A minibinder for 3-aminobutyryl-CoA ammonia lyase

The surface this binder covers on 3-aminobutyryl-CoA ammonia lyase consists of an exposed beta strand and a neighboring helix. The strand offers backbone hydrogen bonds and a mix of oily, polar and acidic side chains, while the helix adds a mostly nonpolar patch. Every structure and binding effect described here is a computer prediction, not a measurement.

The target sequence is: MAMIPEYSSLLRVRLNSHDAHYGGRLVNGAHMLSLFGDAATELAILSDGDEGLLVSYDSVEFLAPLYAGDFVEVRGRITKVGNTSRRIEFEAYKVIAARPDVCESAADALAEPLLVGRAIGTTVIKPERQRSLHVAHHSSSHKSRQE

The starting binder, 69 residues long, is: GYRVRIRIRPVPDGSRELTQEIFQDAPEIAVDLAAEAAEAFRDGPSTTYRYAFSVDGHPFRVEIEVERS

Co-folded model of the target and the binder:
Amino acid sequence: MAMIPEYSSLLRVRLNSHDAHYGGRLVNGAHMLSLFGDAATELAILSDGDEGLLVSYDSVEFLAPLYAGDFVEVRGRITKVGNTSRRIEFEAYKVIAARPDVCESAADALAEPLLVGRAIGTTVIKPERQRSLHVAHHSSSHKSRQE
Amino acid sequence: GYRVRIRIRPVPDGSRELTQEIFQDAPEIAVDLAAEAAEAFRDGPSTTYRYAFSVDGHPFRVEIEVERS
């Protein structure tokens, strides 16, 4: 039996040249954090029917560089539920690596995903925005229209 | 080599509400500061650098731990 967290998020994106940022060994770090923000937004919606507001990072780690043309898989899950807060753990994996050393359009699918970053953050949802009946449209009541 | 760990926290400010538009700019600033801290890192097994900045008047604190890897 797999114990999948009730609240999880998965995004897969290709990095483009507009996401590049010069910062020495931290190239594209801000873009990774932007993707973590998107994962946090999805988790808040799944959890509370609201986008929430990512307000802080307790920890952000950059473990390998990201370049334009790389494909990154971002995973997020809620690990703690407070009254208005949701603690989220994020991981980013490179799954395809651009190979401009071979030619401009070359890329490799990696045999194993490479962990390139991780973070711990907090998203908040105002109490008046927290919803308990926000998934009714794909719940049993909505599905009865099609079946 | 080295490794960085970043912590980003808003400072409570009753005069201006934190918004997603404000927070979305803070990570880029923090990453730039982390790059500067890593270039300055010279001593010991690790050093923590602390900075303050604002986005649209909303204050933030950032801590950057740089450690030898």

The binder lays its first strand along the target's strand, with a loop and a helix covering the adjacent surface. Each mutant carries replacements in the binder and is compared with the current lead, initially this starting design.

What happens with Arg5Thr, Leu18Trp and Ala34Trp? Binder Arg5 lies against target Ser59 and forms a salt bridge with target Glu61. Leu18, in the binder's loop, touches target Leu53 and Val55, and its helical Ala34 grazes target Leu26.

Result: The calculation strongly disfavors this mutant and finds no reliable bound arrangement. Threonine cannot make the salt bridge and the tryptophans add considerable bulk, so any of the three could be responsible.

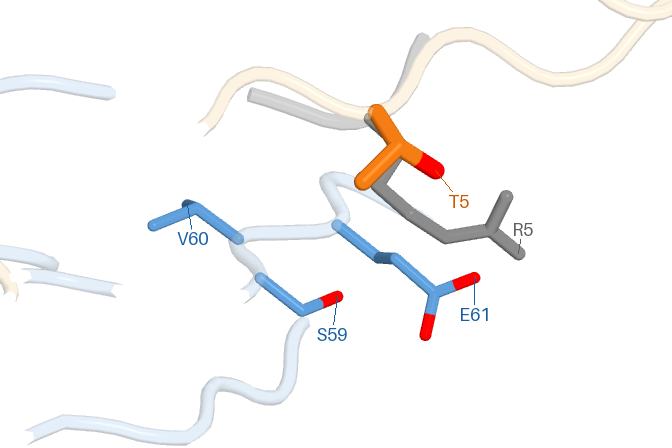
Arg5Thr on the earlier design's pose near target Ser59, Val60 and Glu61, with the old side chain gray, the new one orange and the target's residues blue. These views use one predicted model apiece and draw its polar contacts as dashes; the text goes by what most predictions agree on, which may be fewer bonds.

How do Ile6Met, Pro10Ile and Ala34Asp fare? In the binder's strand, Ile6 makes a backbone hydrogen bond to target Val60 and touches target Phe62, while Pro10 brushes target Val55 and Ser56. Binder Ala34 sits just within reach of target Leu26.

Result: They are heavily disfavored, with no dependable complex predicted. Methionine may support the strand less well than branched isoleucine, or aspartate may sit badly in a helix near a leucine.

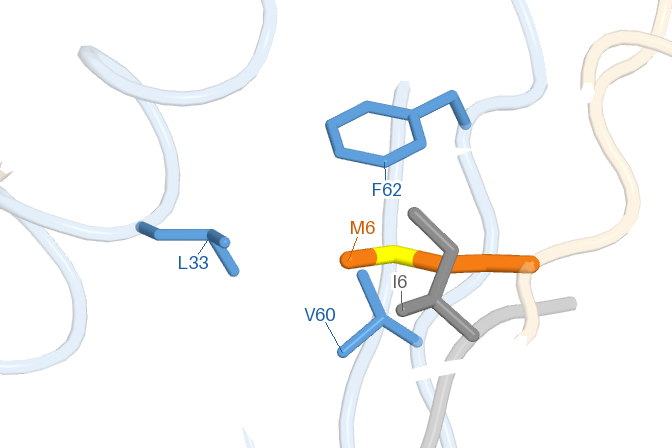
Ile6Met with target Leu33, Val60 and Phe62.

What about Ile8Leu with Pro27Leu? Binder Ile8 touches target Tyr57 and pairs with its backbone. Pro27, in the binder's helix, rests on target Leu33.

Result: The pair is favored by the calculation, and this mutant becomes the current lead. Leu8 keeps the backbone bond but gives up the packing against target Tyr57, which Leu27 now reaches along with Leu33. Binder Gln20 and Gln24 pick up target Leu54 and Ser34, respectively, while binder Leu18 loses target Leu53. Removing a proline may let the helix settle better, though the two replacements share the credit.

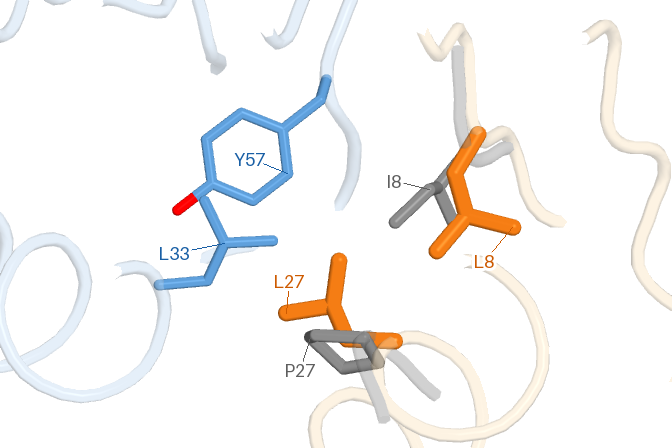
Pro27Leu and Ile8Leu with target Leu33 and Tyr57.

What do Arg7His, Arg9Leu and Gln24Leu do? Binder Arg7 lies against target Asp58 and hydrogen bonds to its backbone, and binder Arg9 forms a salt bridge with the same aspartate. Binder Gln24 touches target Ser34 and bonds to the backbone of target Ala30.

Result: This combination is strongly disfavored. His7 still touches target Asp58 but without the hydrogen bond, Leu9 only skims target Ser56 and Tyr57, and Leu24 has no lasting partner. The combined loss of polar interactions probably explains the drop.

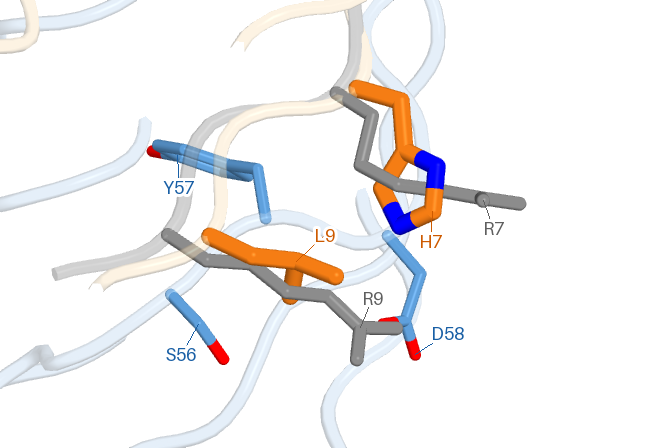
Arg7His and Arg9Leu with target Ser56, Tyr57 and Asp58.

How does the helix respond to Leu27Ala and Val31Ile? Binder Leu27 covers target Leu33 and Tyr57, and binder Val31 meets target Gly29, Ala30 and Phe62.

Result: The calculation sees little difference, and the current lead stays. Ala27 hardly reaches target Leu33, but Ile31 adds that residue to its contacts. The larger side chain may compensate for the smaller one, or the leucine's packing may simply be dispensable.

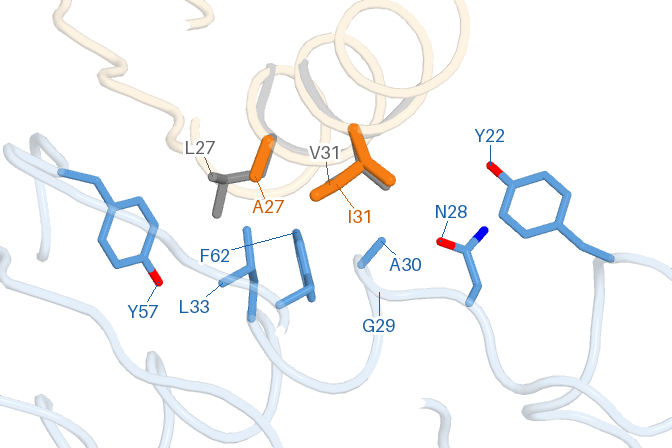
Val31Ile and Leu27Ala with target residues including Gly29, Ala30, Leu33, Tyr57 and Phe62.

What follows from Leu18Trp, Phe23Val and Leu27Phe? Binder Leu18 touches target Val55, and binder Leu27 touches target Leu33 and Tyr57. Phe23, in the binder's helix, spreads across target Leu54, Val55, Ser56 and Tyr57.

Result: The mutant is disfavored by a wide margin. Val23 retains only target Val55, Trp18 shifts to target Leu53, and Phe27 adds target Ser56. Binder Val31 also loses target Phe62. Bulk on either side apparently cannot make up for the missing ring at position 23, and may itself disturb the fit.

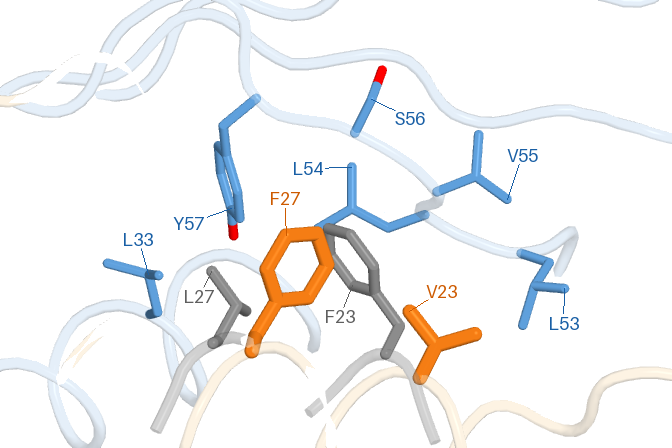
Phe23Val and Leu27Phe with target Leu33 and Leu53 through Tyr57.

Do Val4Pro and Gly14Asn matter? Binder Val4 only grazes target Val60, Glu61 and Phe62, and Gly14, in the binder's loop, has no regular partner.

Result: The pair is neither favored nor disfavored. Pro4 makes the same faint contacts and Asn14 stays clear of the target. Binder Arg3 and Leu18 gain target Leu63 and Leu53, respectively, without a predicted benefit, and the replacements are not kept.

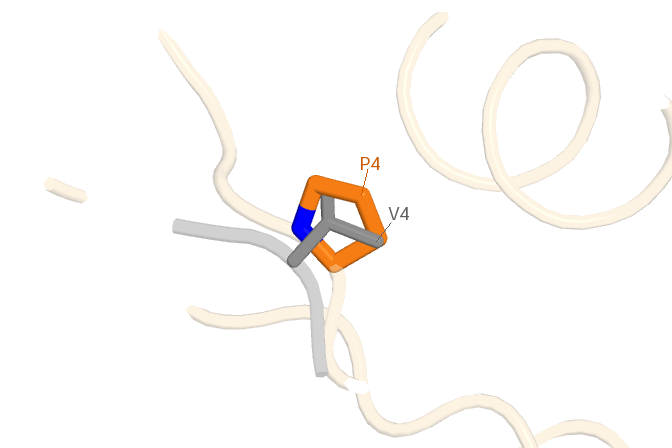
Val4Pro, with no target residue close enough to draw.

What is the effect of Glu17Pro, Leu27Pro and Ser69Gln? Glu17, in the binder's loop, forms a salt bridge with target Lys126. Binder Leu27 touches target Leu33 and Tyr57, while the terminal Ser69 makes no stable contact.

Result: The calculation strongly disfavors the trio. Pro17 loses the salt bridge, Pro27 keeps only target Leu33, and Gln69 remains uninvolved. Binder Gln20 and Gln24 lose the packing they gained when proline first left position 27, which suggests that proline there affects how the helix sits. The missing charge pair may add to the cost.

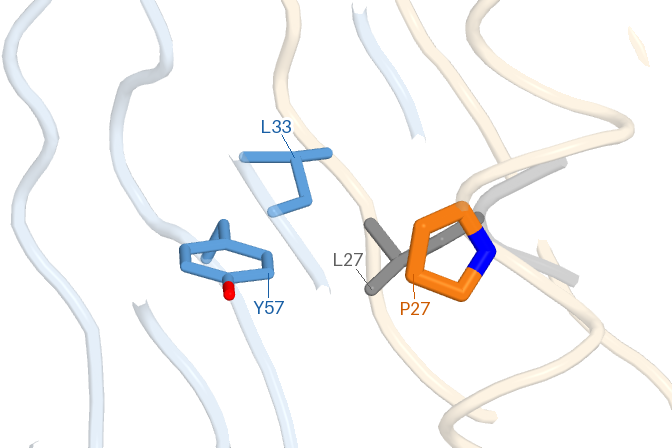
Leu27Pro with target Leu33 and Tyr57.

Where do Arg5Phe, Pro10Leu and Leu18Met lead? Binder Arg5 engages target Ser59 and Glu61, binder Pro10 lightly touches target Val55 and Ser56, and binder Leu18 rests on target Val55.

Result: This mutant is disfavored. Leu10 makes a backbone hydrogen bond to target Tyr57, and Met18 reaches both Leu53 and Val55 on the target. However, Phe5 has no steady contact, and binder Gln20 and Val31 lose target Leu54 and Phe62. The gains seem too small to offset these losses, including the salt bridge.

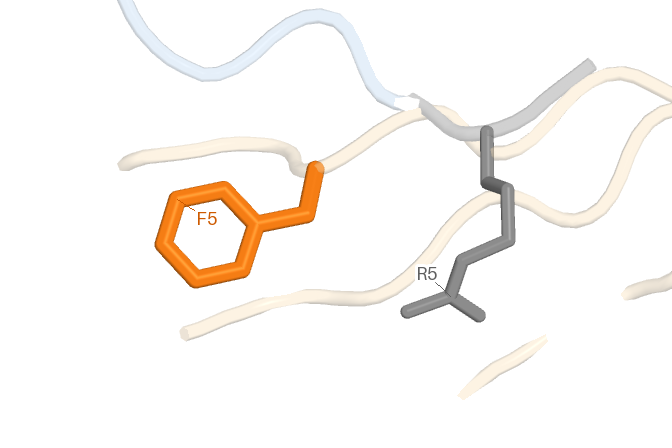
Arg5Phe, with the old binder laid onto the new pose and no target residue near enough to draw.

How about Leu8Lys, Arg9Tyr and Pro10Leu, side by side in the strand? Binder Leu8 pairs with the backbone of target Tyr57, binder Arg9 bridges to target Asp58, and binder Pro10 skims target Val55 and Ser56.

Result: The set is sharply disfavored by the calculation. None of the new residues holds a contact with the target. Putting a charge at a nonpolar position while removing the neighboring salt bridge plausibly undoes the strand pairing here.

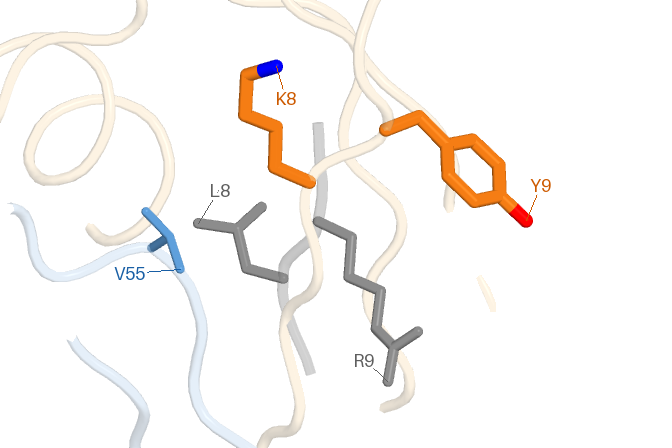
Leu8Lys and Arg9Tyr near target Val55, with the old binder laid onto the new pose.

What comes of Glu17Arg with Phe23Tyr? Binder Glu17 pairs with target Lys126, and binder Phe23 covers target Leu54 through Tyr57.

Result: The calculation strongly disfavors the mutant and cannot place it with confidence. Arginine would put a positive charge near the target's lysine, and tyrosine would bring a hydroxyl into a closely packed spot. Either could be costly.

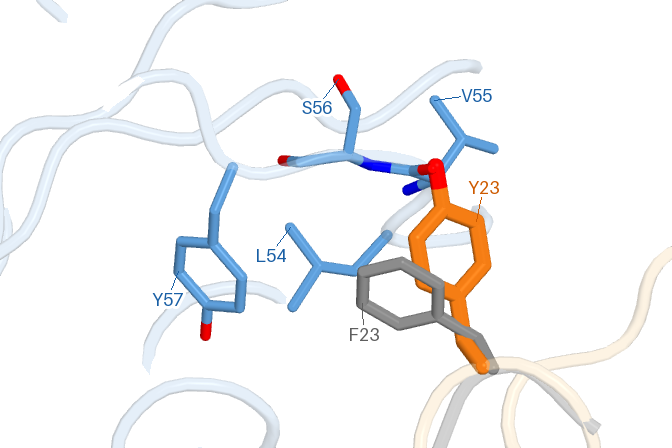
Phe23Tyr on the earlier design's pose, with target Leu54 through Tyr57.

How are Arg9Tyr, Phe23Trp and Glu28Leu received? Binder Arg9 forms its salt bridge with target Asp58, binder Phe23 lies across the target strand, and binder Glu28 just brushes target Ala30.

Result: These too are heavily disfavored, and no trustworthy pose emerges. Tryptophan may be too large for the phenylalanine's place, but the loss of the arginine's charge is another candidate.

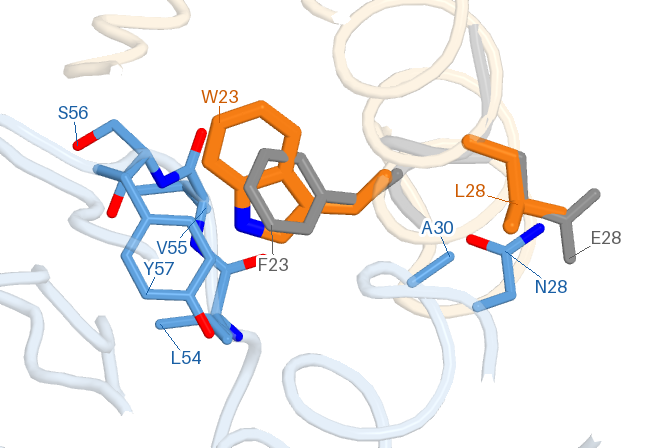
Phe23Trp and Glu28Leu on the earlier design's pose, with target Asn28, Ala30 and Leu54 through Tyr57.

What changes with Leu8Val and Leu27Ile? Binder Leu8 bonds to the backbone of target Tyr57, and binder Leu27 touches target Leu33 and Tyr57.

Result: The mutant comes out about level with the current lead, which is retained. Val8 and Ile27 preserve those same contacts. Backbone pairing needs no particular side chain, and both positions seem to accept similar aliphatic residues.

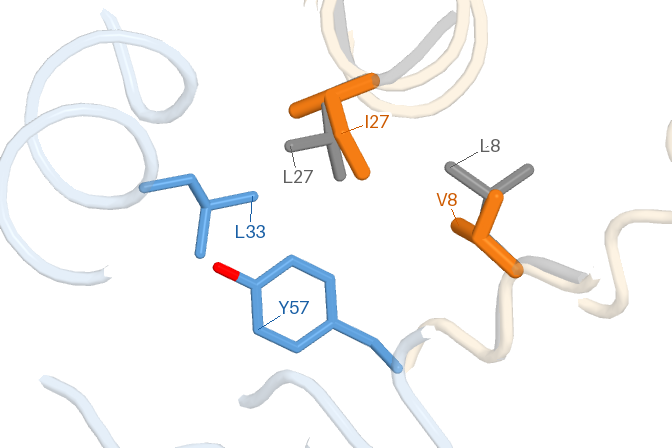
Leu27Ile and Leu8Val with target Leu33 and Tyr57.

What do Arg5Met, Leu18Phe and Phe23Ile bring? Binder Arg5 meets target Ser59 and Glu61, binder Leu18 meets target Val55, and binder Phe23 spans target Leu54 through Tyr57.

Result: The calculation comes down hard against them, leaving the bound geometry uncertain. Methionine is long like arginine but uncharged, and isoleucine lacks phenylalanine's flat face. Both losses may matter, as may the extra bulk in the loop.

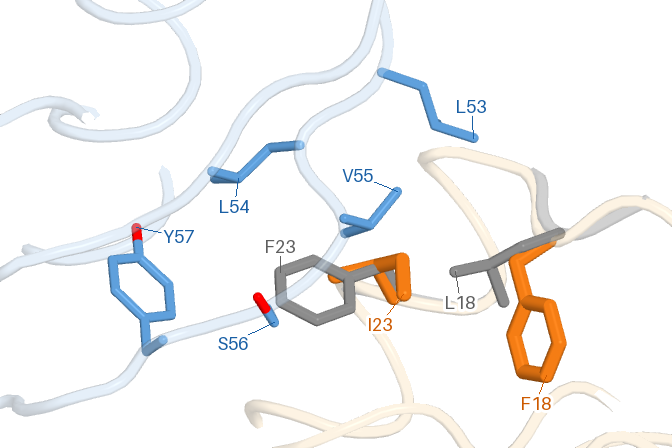
Phe23Ile and Leu18Phe on the earlier design's pose, with target Leu53 through Tyr57.

And Leu18Gln with Phe23Leu? These binder positions both touch target Val55, with Phe23 also covering target Leu54, Ser56 and Tyr57.

Result: The pair is strongly disfavored. Gln18 hydrogen bonds to the backbone of target Val55, but Leu23 reaches only target Leu54 and Val55, and binder Gln20 lets go of Leu54. The new hydrogen bond appears to be a poor trade for the lost nonpolar coverage.

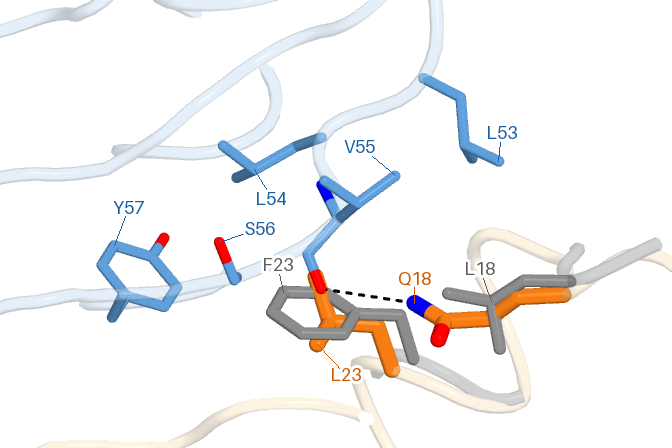
Phe23Leu and Leu18Gln with target Leu53 through Tyr57.

Do Ala40Leu and Glu67Thr make a difference? Ala40 is in the binder's helix and Glu67 in its third strand, and neither holds a contact with the target.

Result: The calculation is essentially indifferent, so the current lead stands. The new side chains also stay off the interface, consistent with the lack of effect.

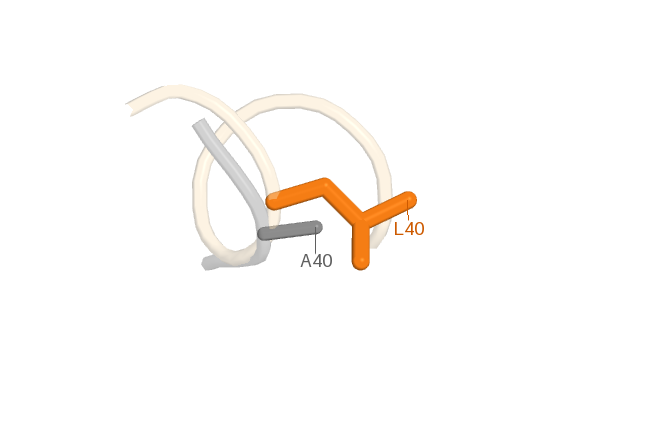
Ala40Leu, with no target residue close enough to draw.

What happens when Arg5Gly accompanies Phe23Tyr? Binder Arg5 supplies the salt bridge to target Glu61, and binder Phe23 sits on target Leu54 through Tyr57.

Result: This mutant is greatly disfavored, with no convincing docked structure. Glycine removes the charge and tends to loosen a strand. Tyrosine has now appeared in two poorly rated mutants, but each also gives up a salt bridge, so its own effect remains unclear.

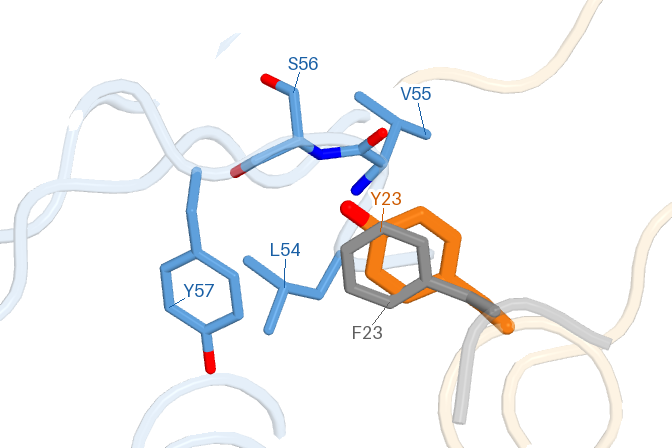
Phe23Tyr with target Leu54, Val55, Ser56 and Tyr57.

What about His58Val, Arg61Glu and Glu65Leu? All three lie in the binder's third strand, and none has a persistent contact with the target.

Result: The calculation favors this mutant, which becomes the current lead. The new residues stay away from the target, while binder Leu18 regains target Leu53 and binder Val31 loses target Gly29. The contacts do not really explain the improvement, though an effect on the binder's own fold is possible.

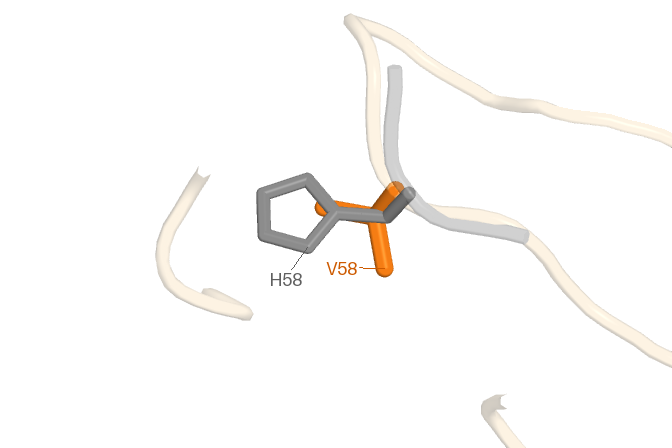
His58Val, with no target residue close enough to draw.

How do Ile22Glu and Val62Ala compare? Ile22 is in the binder's helix and Val62 in its third strand, neither in steady contact with the target.

Result: They are disfavored by the calculation. Neither new residue engages the target, and binder Leu18 slips off target Leu53 again. Making one nonpolar side chain charged and shrinking another may weaken the binder's internal packing.

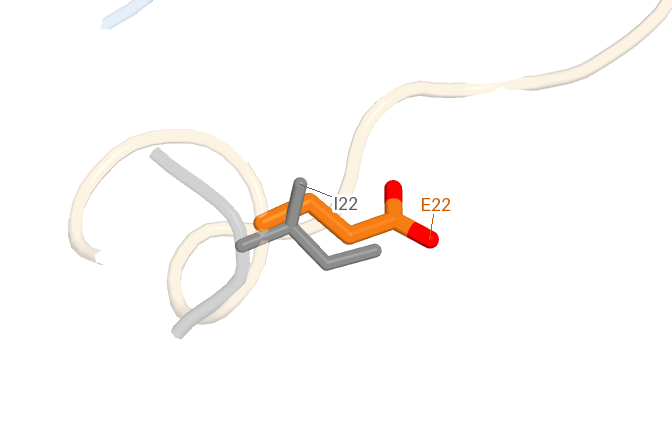
Ile22Glu, with no target residue close enough to draw.

The best design overall carries Ile8Leu, Pro27Leu, His58Val, Arg61Glu and Glu65Leu. The calculation favors it over the starting binder and models its interface with confidence.

Its sequence is: GYRVRIRLRPVPDGSRELTQEIFQDALEIAVDLAAEAAEAFRDGPSTTYRYAFSVDGVPFEVEILVERS

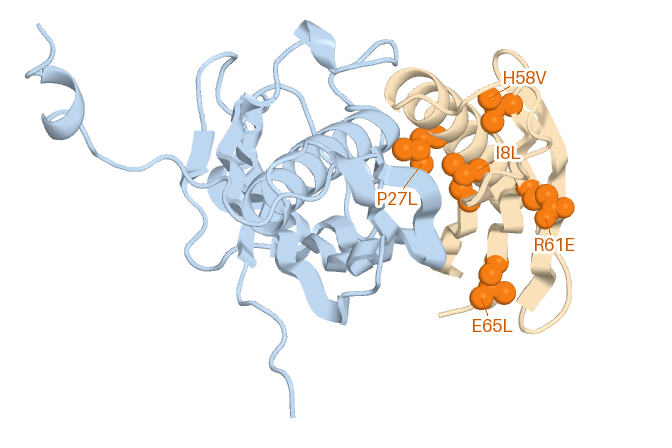
The final complex, with the target pale blue, the binder pale orange and the side chains that differ from the start as orange spheres.

What this target wants, as far as the predictions go, begins with a paired strand. They favor aliphatic residues at binder positions 6 and 8, whose backbones bond to target Val60 and Tyr57, with leucine, valine or isoleucine workable at 8. They also favor keeping complementary charges: binder Arg5 for target Glu61, Arg7 and Arg9 near target Asp58, and Glu17 for target Lys126.

Beside the strand, the predictions favor phenylalanine at binder position 23 over target Leu54 through Tyr57, and leucine at 18 against target Leu53 and Val55. The binder's helix does best with leucine or isoleucine at 27 near target Leu33, or alanine there alongside Ile31, and with valine or isoleucine at 31 against target Ala30 and Phe62. Binder Gln20 and Gln24 add hydrogen bonds to the target backbone.

The changes to avoid are losing the salt bridges, replacing Phe23, putting lysine at 8 or proline at 27, and stripping nonpolar side chains that may support the binder's fold. Since every mutant combines replacements, these are patterns in the predictions, and no single residue's contribution is isolated.